# Designing an antibody Fv against a Streptomyces SRPBCC protein

The target is an SRPBCC domain-containing protein from Streptomyces microflavus.

Target sequence: MPTGLTRDAGWEIGASRTIHRSPQAVWEFITGPEGAALWLSAEGPLPKEKGAPYRTADGTRGEIRSYHPGDRVRLTHGTSTVQVTVTPGSSEGRAVLRFHQERLASAEEREERRTYWKGVLDRVEAELA

Starting Fv: VH: DVKLVESGGGLVKPGGSLKLSCAASGFKYKNPGMSWVRQTPEKRLEWVAIILGDGDETYYSDSVKGRFTISRDNAKNTLYLQMSSLKSEDTAMYYCTRSPSYGFAALFLAYWGQGTSVTVSS VL: DIQMTQSPASLSASVGETVTITCRASGNILIFLAWYQQKQGKSPQLLVYNKNWLADGVPSRFSGSGSGTQYSLKINSLQPEDFGSYYCQHRYNGRATFGGGTKLEIK

The predicted pose of the binder on its target:
Amino acid sequence: MPTGLTRDAGWEIGASRTIHRSPQAVWEFITGPEGAALWLSAEGPLPKEKGAPYRTADGTRGEIRSYHPGDRVRLTHGTSTVQVTVTPGSSEGRAVLRFHQERLASAEEREERRTYWKGVLDRVEAELA
Amino acid sequence: DVKLVESGGGLVKPGGSLKLSCAASGFKYKNPGMSWVRQTPEKRLEWVAIILGDGDETYYSDSVKGRFTISRDNAKNTLYLQMSSLKSEDTAMYYCTRSPSYGFAALFLAYWGQGTSVTVSS
Amino acid sequence: DIQMTQSPASLSASVGETVTITCRASGNILIFLAWYQQKQGKSPQLLVYNKNWLADGVPSRFSGSGSGTQYSLKINSLQPEDFGSYYCQHRYNGRATFGGGTKLEIK
Repeated sequence: MPTGLTRDAGWEIGASRTIHRSPQAVWEFITGPEGAALWLSAEGPLPKEKGAPYRTADGTRGEIRSYHPGDRVRLTHGTSTVQVTVTPGSSEGRAVLRFHQERLASAEEREERRTYWKGVLDRVEAELA
Repeated sequence: DVKLVESGGGLVKPGGSLKLSCAASGFKYKNPGMSWVRQTPEKRLEWVAIILGDGDETYYSDSVKGRFTISRDNAKNTLYLQMSSLKSEDTAMYYCTRSPSYGFAALFLAYWGQGTSVTVSS
Repeated sequence: DIQMTQSPASLSASVGETVTITCRASGNILIFLAWYQQKQGKSPQLLVYNKNWLADGVPSRFSGSGSGTQYSLKINSLQPEDFGSYYCQHRYNGRATFGGGTKLEIK
């Protein structure tokens, strides 16, 4: 039996990066139209209310599960759930941006998602440099 | 190792029907989305239809809506395009395409077959 | 639906030159633009997605740019294998539209 058998009910992955911008600036980008298009393929800015629907550019739909302005948002994406958090970094003008996805179907999907979220973090960092 | 192979094309008279097939192999993940794209004799690319996820959502270009039906058989890893009421402007090379498995990849056509030719002519 | 106007329709250039191909959209398409290359007798292949992300295996001499309604594909230092046709494509709300294509020929 592999370690973490009780976790096999849902695979999950997280990735984070320190961004050299204020938490407010990172949050505004991530929830704005350009940012949401980048990490989620959303057709516009993220809705700000629990239960609000969103759509990706390919027509796929999702729903905001919780929204805490300037802090975190949780949403559905297909059969998975994504959480994005922004917290202050170790010094002024820095923030930690984290993407976490859960309810993935397999270890293979988890590893592909690891690559995906790291790529998103690279792109966000470049956009905010 | 990833492969898409189309079949079922041919010559058909206006008003006729054809069913195209696309066999997919070598993919490790659940089908994120598959599409039919056609290339006209004038070399224009036209999106035809897409089927998302486990087959519950479909979208069609306006030029084929009501005449074409996209479907798939997940057990056989096969995509279909049922074409009816064919017109001369449906003459094209028809490509099966697939997005990568996750994320933004669902929007873009990363994998293409070699195509199957459809000619609609008297 | 969004219309895509691609220019030029054809272009002649020599190996080593730099060329730029442009797509104009009839409305704001954010980052949802891709570029495809099609060599003679072959299927199209994805080059660039999300306006400026290179697909796997694509050389860095290719670059995409743009925002809003105007987008470009730039090819630096053309190589013999770069000649062929190029198409832009947007995807929005479950729909897609291709540009009319650009044929890039060796001078």

Every structure and binding outcome here is a computed prediction, and none has been measured.

## The heavy-chain and light-chain loops

Our first trial is H:Y102K, in CDR-H3. (H: and L: mark the binder's heavy and light chains, each numbered sequentially; target residues have no prefix.) This binder is predicted to stick about as well as the incumbent, our best design so far. Tyrosine lies against E109 and E112, its backbone hydrogen-bonded to R113. Lysine trades these for a salt bridge to E109, and the pose shifts. The exchange seems even, so tyrosine stays.

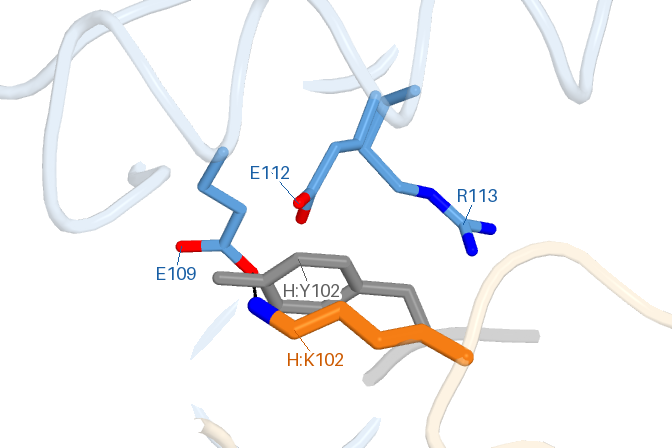
H:Y102K beside E109, E112 and R113, with the old side chain gray, the new one orange and target residues blue. These views use one predicted model apiece and draw its polar contacts as dashes; a bond that most other predictions lack is treated as absent in the text.

Next, L:F32Y, in CDR-L1. Against the incumbent, it ranks lower for predicted binding. Phenylalanine nestles among A37, S41, A42, E43 and A57. Tyrosine hydrogen-bonds to the A42 backbone but keeps its packing only with A37 and A57. Close nonpolar fit seems worth more here than a hydrogen bond.

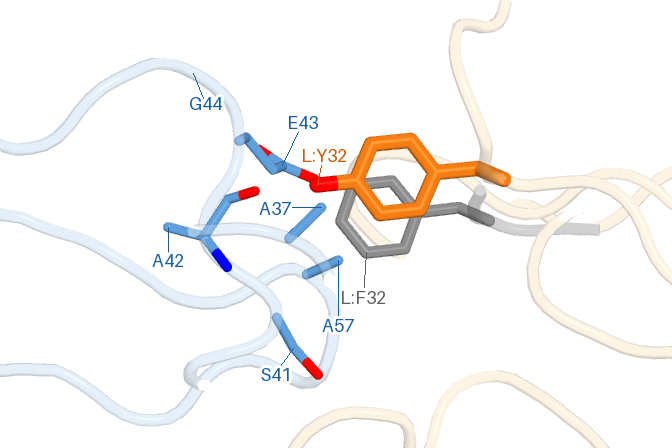
L:F32Y among A37, S41, A42, E43 and A57.

Now we build H:Y29W, H:Y102W, H:L107V and L:N93E into the incumbent. The result is computed to be neither stronger nor weaker. H:W29 moves from E108 and E112 to E109, H:W102 leans on R113 and Y116, and H:V107 still covers A57 and D58. L:E93 loses asparagine's hydrogen bond to R55 and puts negative charge near E43. Gains and costs may cancel, and we keep none of these replacements.

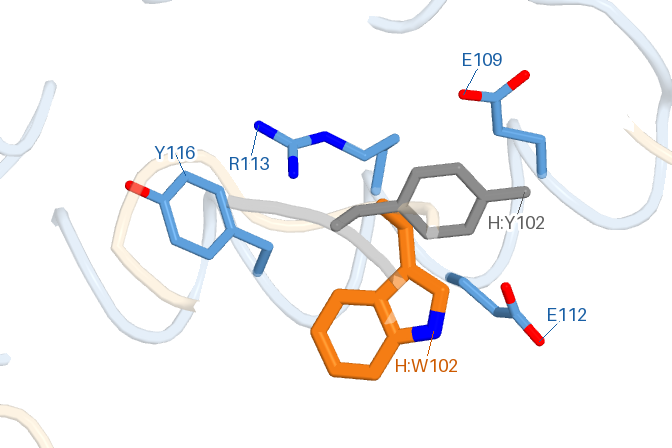
H:Y102W with E109, E112, R113 and Y116.

## CDR-L3 and its partners around E43 and A57

Take L:Y92K alone. This binder is predicted to hold the target better than the incumbent, and takes its place. Tyrosine rested against E43, whereas lysine only grazes E43 and A57. Positive charge may suit this acidic neighborhood, and H:E57 gains a salt bridge to R61, but that bridge also appeared in the earlier trials. The contacts don't really explain the gain.

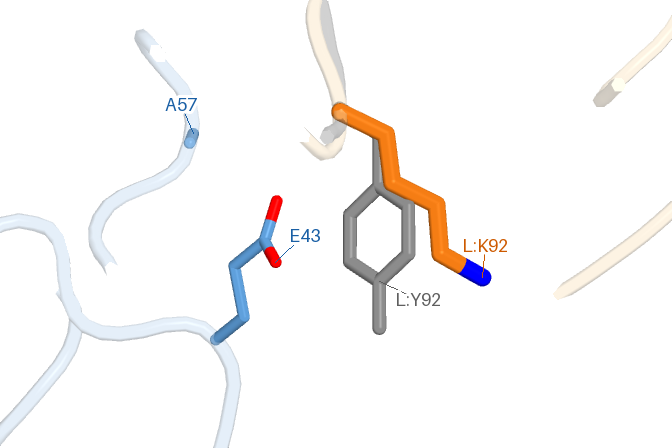
L:Y92K near E43 and A57.

The next trial combines H:Y102M, H:L109F and L:N93S. Compared with the incumbent, it ranks higher for predicted binding, so all three carry forward. Serine keeps the backbone hydrogen bonds to E43 and A57, adds a further bond to E43 and touches R55. Where H:Y102 had come to merely brush the target, methionine lies against E109, its backbone bonded to R113. Position H:109 has no steady contact either way. We can't divide the credit.

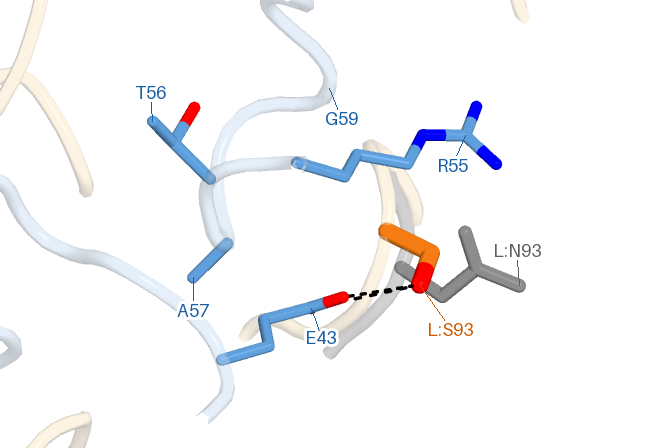
L:N93S with E43, R55, A57 and G59.

From that design come H:Y59L, H:L107F, L:L30I and L:S93A. Together they make a far weaker predicted binder. Alanine lacks serine's hydroxyl and loses the added bond to E43. H:L59 gives up tyrosine's hydrogen bonds to R55 and the G59 backbone. H:F107 keeps A57 but loses S41 and D58, while L:I30 adds contact with E34. The lost polar contacts may contribute, though none is tested alone.

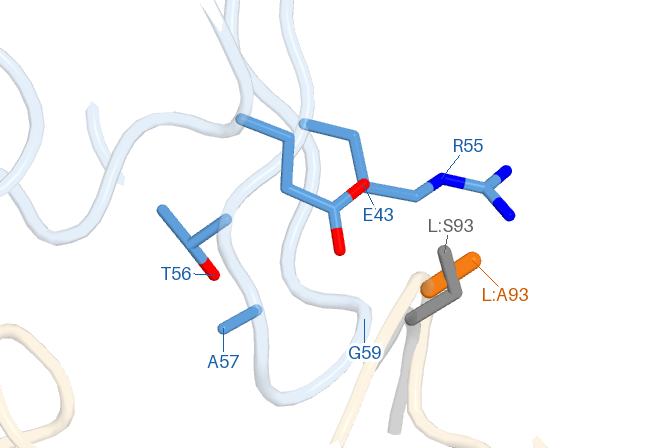
L:S93A with E43, R55, A57 and G59.

## CDR-H3 and the pocket by H77 and Y116

Consider H:E57Y, H:F104M, H:A106K and L:G94Q. This binder is expected to stick far less well than the incumbent. By now, H:F104 sits in a largely hydrophobic pocket of W39, L40, H77, V82, Y116 and W117. In a shifted pose, methionine lies instead along L38, Y116, G119 and V120. H:K106 brings positive charge near R113, and H:Y57 loses the salt bridge to R61. L:Q94 keeps its backbone bond to A57. Both packing and charge look less suitable.

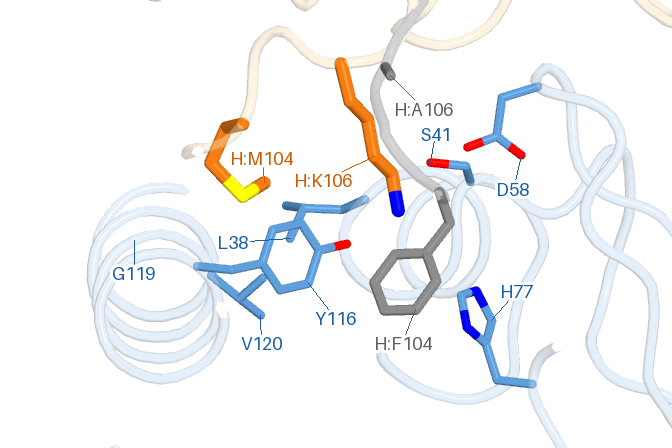
H:F104M and H:A106K with L38, H77, Y116 and V120, the old binder laid onto the new pose.

Now H:S101N, H:F104H and L:R91H. Set against the incumbent, this variant ranks far lower for predicted binding. Of the pocket residues, H:H104 retains only Y116, perhaps because its polar ring suits the greasy walls poorly. H:N101 loses serine's contacts with E112 and R113. L:H91 gives up arginine's packing and hydrogen bond at D58.

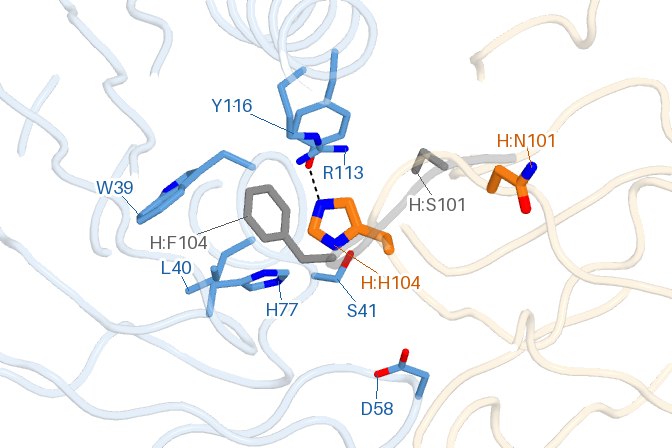
H:F104H and H:S101N with W39, L40, H77, R113 and Y116.

We return to the incumbent and add H:K28R, H:M102Q, H:G103T and L:G94M. The modelled binding is much weaker. H:Q102 loses methionine's hold on E109 and R113, while H:R28 and H:T103 only skim the target. L:M94 touches D58 and G59 but loses glycine's backbone bond to A57. This tight approach may leave little room for a side chain.

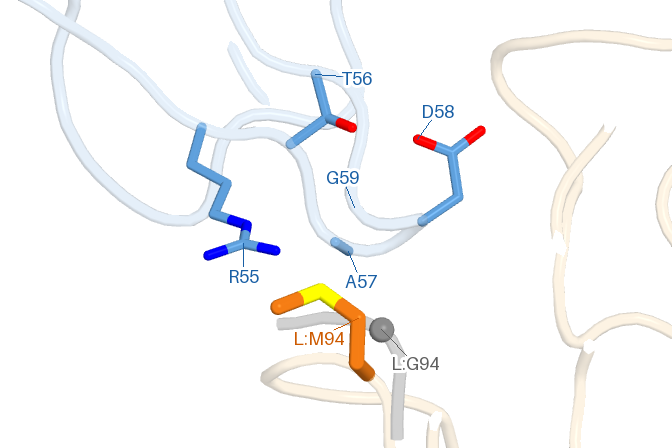
L:G94M beside A57, D58 and G59.

With H:Y29G, H:Y59N and H:G103Y, the binder is predicted to stick about as well as the incumbent, which stays. H:G29 lets go of E108 and E112, and H:N59 of R55 and G59. But H:Y103 reaches S80, L104, E109 and R113, hydrogen-bonding to E109. Its new contacts may offset the losses. Notice that the tyrosine at H:59 can go without a net penalty in this company.

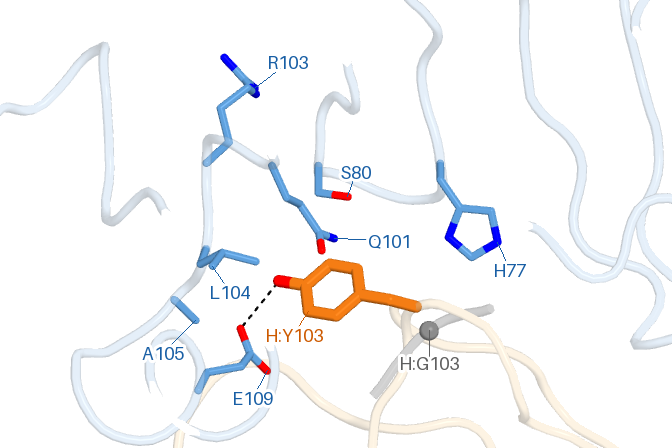
H:G103Y with S80, L104 and E109.

Next come H:N31F, H:S101A, H:F104P and H:L107P. Measured against the incumbent only in the model, this variant ranks higher for binding, and all four replacements carry forward. H:P104 keeps most of phenylalanine's pocket and bonds through its backbone to R113. The neighboring H:G103 gains backbone bonds to Q101 and R113, and H:P107 covers A57 and D58. Neither H:F31 nor H:A101 makes steady contact. Prolines restrict a backbone, so they may hold the loop in a fitting shape, though the trial cannot single them out.

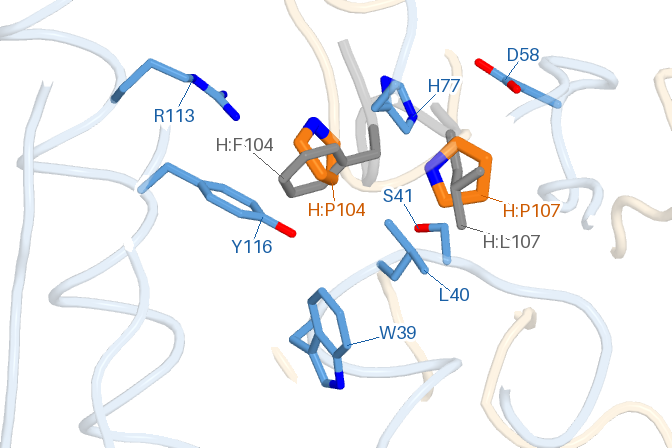
H:F104P and H:L107P with L40, D58, H77, R113 and Y116.

## The pocket and the light-chain patch together

On this new incumbent we place H:P104Y, L:I31L, L:F32L and L:S93Y. We get a far weaker predicted binder. H:Y104 meets T60 and H77 instead of filling the pocket, and the H:G103 backbone bonds disappear. L:L31 slips off A37 and L38, L:L32 loses A42 and A57, and L:Y93 drops its hydrogen bonds to E43. Both chains seem to fit less closely.

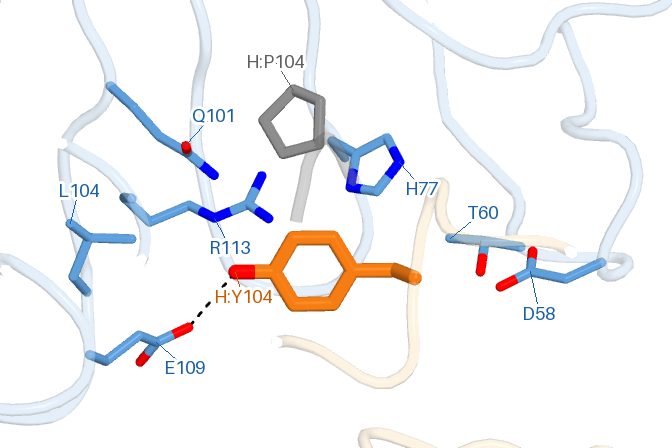
H:P104Y with T60, H77, Q101 and R113, the old binder laid onto the new pose.

Now L:F32K by itself. This binder is expected to stick far worse than the incumbent. Like tyrosine earlier, lysine hydrogen-bonds to the A42 backbone, but it loses all of phenylalanine's packing. CDR-H3 also loses contacts with V82, Q101 and R113. The plain aromatic ring may therefore help seat the whole Fv.

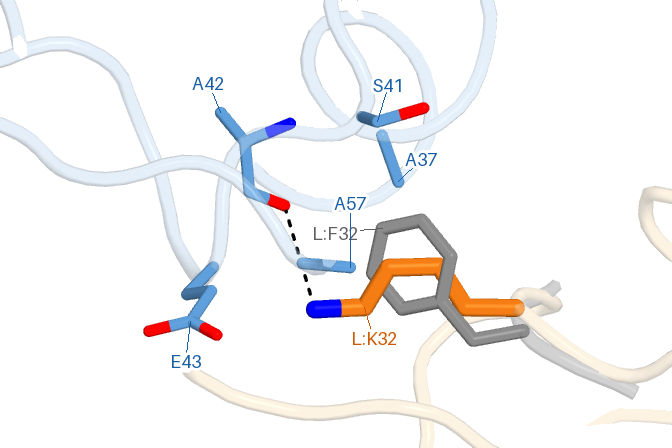
L:F32K among A37, S41, A42 and A57.

Then H:M102Y, H:P107L, L:R91Q and L:R95V. Relative to the incumbent, the variant ranks lower for predicted binding. The heavy-chain replacements restore starting residues, and both still make contact: H:Y102 with E112, R113 and Y116, and H:L107 with A57 and D58. However, H:G103 loses its backbone bonds, and L:Q91 loses the bond to the D58 backbone. Position L:95 stays out of steady contact. A changed loop shape or the missing arginine at L:91 could be responsible.

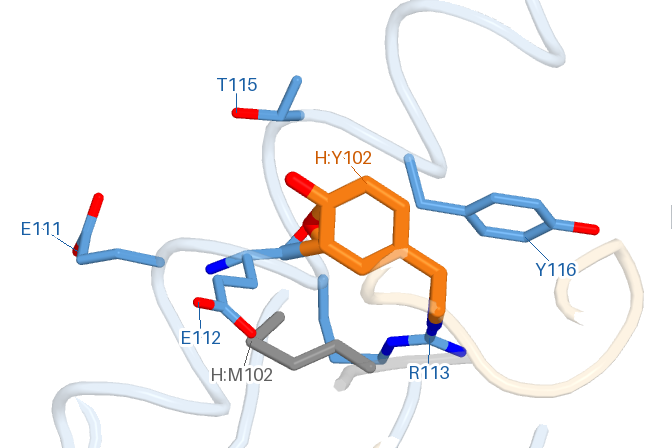
H:M102Y with E112, R113 and Y116, the old binder laid onto the new pose.

Building H:M102Q, L:R91Y and L:S93V into the incumbent gives a much weaker binder in the model. H:Q102 touches E112 instead of E109 and R113, and L:Y91 leaves D58. L:V93 lies against R55, A57, D58 and G59 but no longer bonds to E43, and the pose shifts. The added packing apparently cannot make up for the lost contacts.

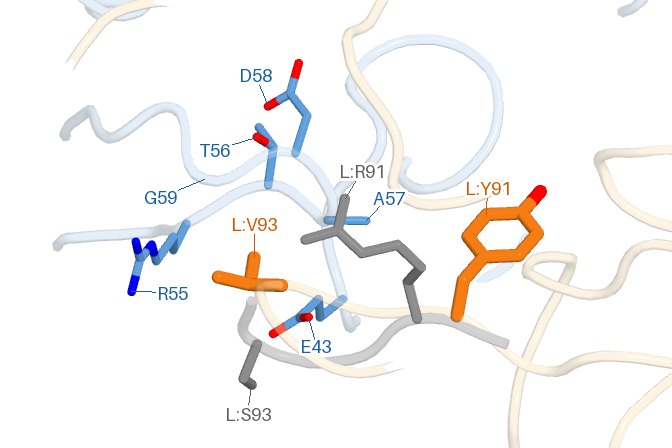
L:S93V and L:R91Y with E43, R55, A57, D58 and G59.

Here is H:P104A alone. This binder is predicted to stick less well than the incumbent. Alanine leaves the pocket and only brushes L38, S41 and Y116. The backbone bonds from H:103 through H:105 to Q101, R113 and S41 go too. Being small and nonpolar seems insufficient: proline's ring probably both fills space and shapes the loop.

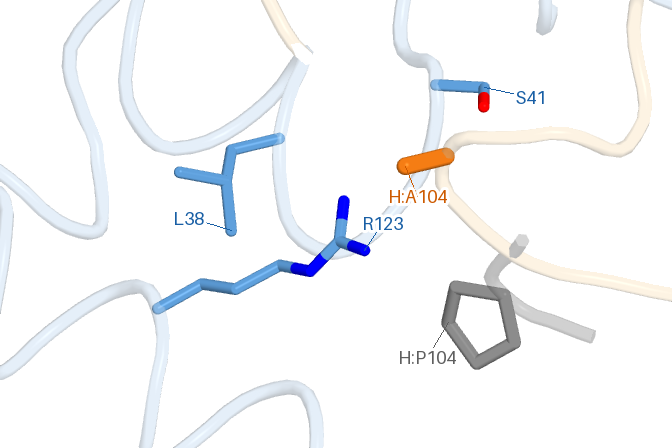
H:P104A with L38, S41 and R123, the old binder laid onto the new pose.

## What this target wants

The best design overall carries H:N31F, H:S101A, H:Y102M, H:F104P, H:L107P, H:L109F, L:Y92K and L:N93S. It is predicted to bind far better than the start, with a confidently modelled interface.

Final Fv: VH: DVKLVESGGGLVKPGGSLKLSCAASGFKYKFPGMSWVRQTPEKRLEWVAIILGDGDETYYSDSVKGRFTISRDNAKNTLYLQMSSLKSEDTAMYYCTRSPAMGPAAPFFAYWGQGTSVTVSS VL: DIQMTQSPASLSASVGETVTITCRASGNILIFLAWYQQKQGKSPQLLVYNKNWLADGVPSRFSGSGSGTQYSLKINSLQPEDFGSYYCQHRKSGRATFGGGTKLEIK

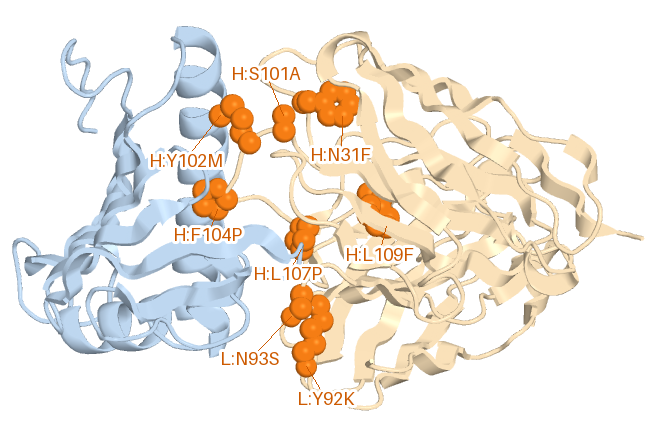
The final complex, with the target pale blue, the binder pale orange and side chains that differ from the start as orange spheres.

The predictions favor a nonpolar ring at H:104, in the pocket of L40, H77, V82, Y116 and W117, with proline preferred to alanine in a direct comparison. Around it, they favor a loop whose backbone can bond to Q101, R113 and S41. H:M102 along E109 and R113 and H:P107 over A57 and D58 fit that picture, though neither is tested alone.

On the light chain, they favor phenylalanine at L:32 and lysine over tyrosine at L:92. Combined replacements also point, less firmly, to arginine at L:91 for the D58 backbone, a small hydroxyl at L:93 for E43, and glycine at L:94 beside A57. H:Y29, H:E57, H:Y59, L:I31 and L:W53 complete the rim, with H:E57 matching the charge of R61.

Above all, the predictions argue against trading the packing at L:32 for a polar contact, or pulling H:104 out of its pocket. More tentatively, they disfavor glutamine at H:102 and positive charge at H:106, near R113.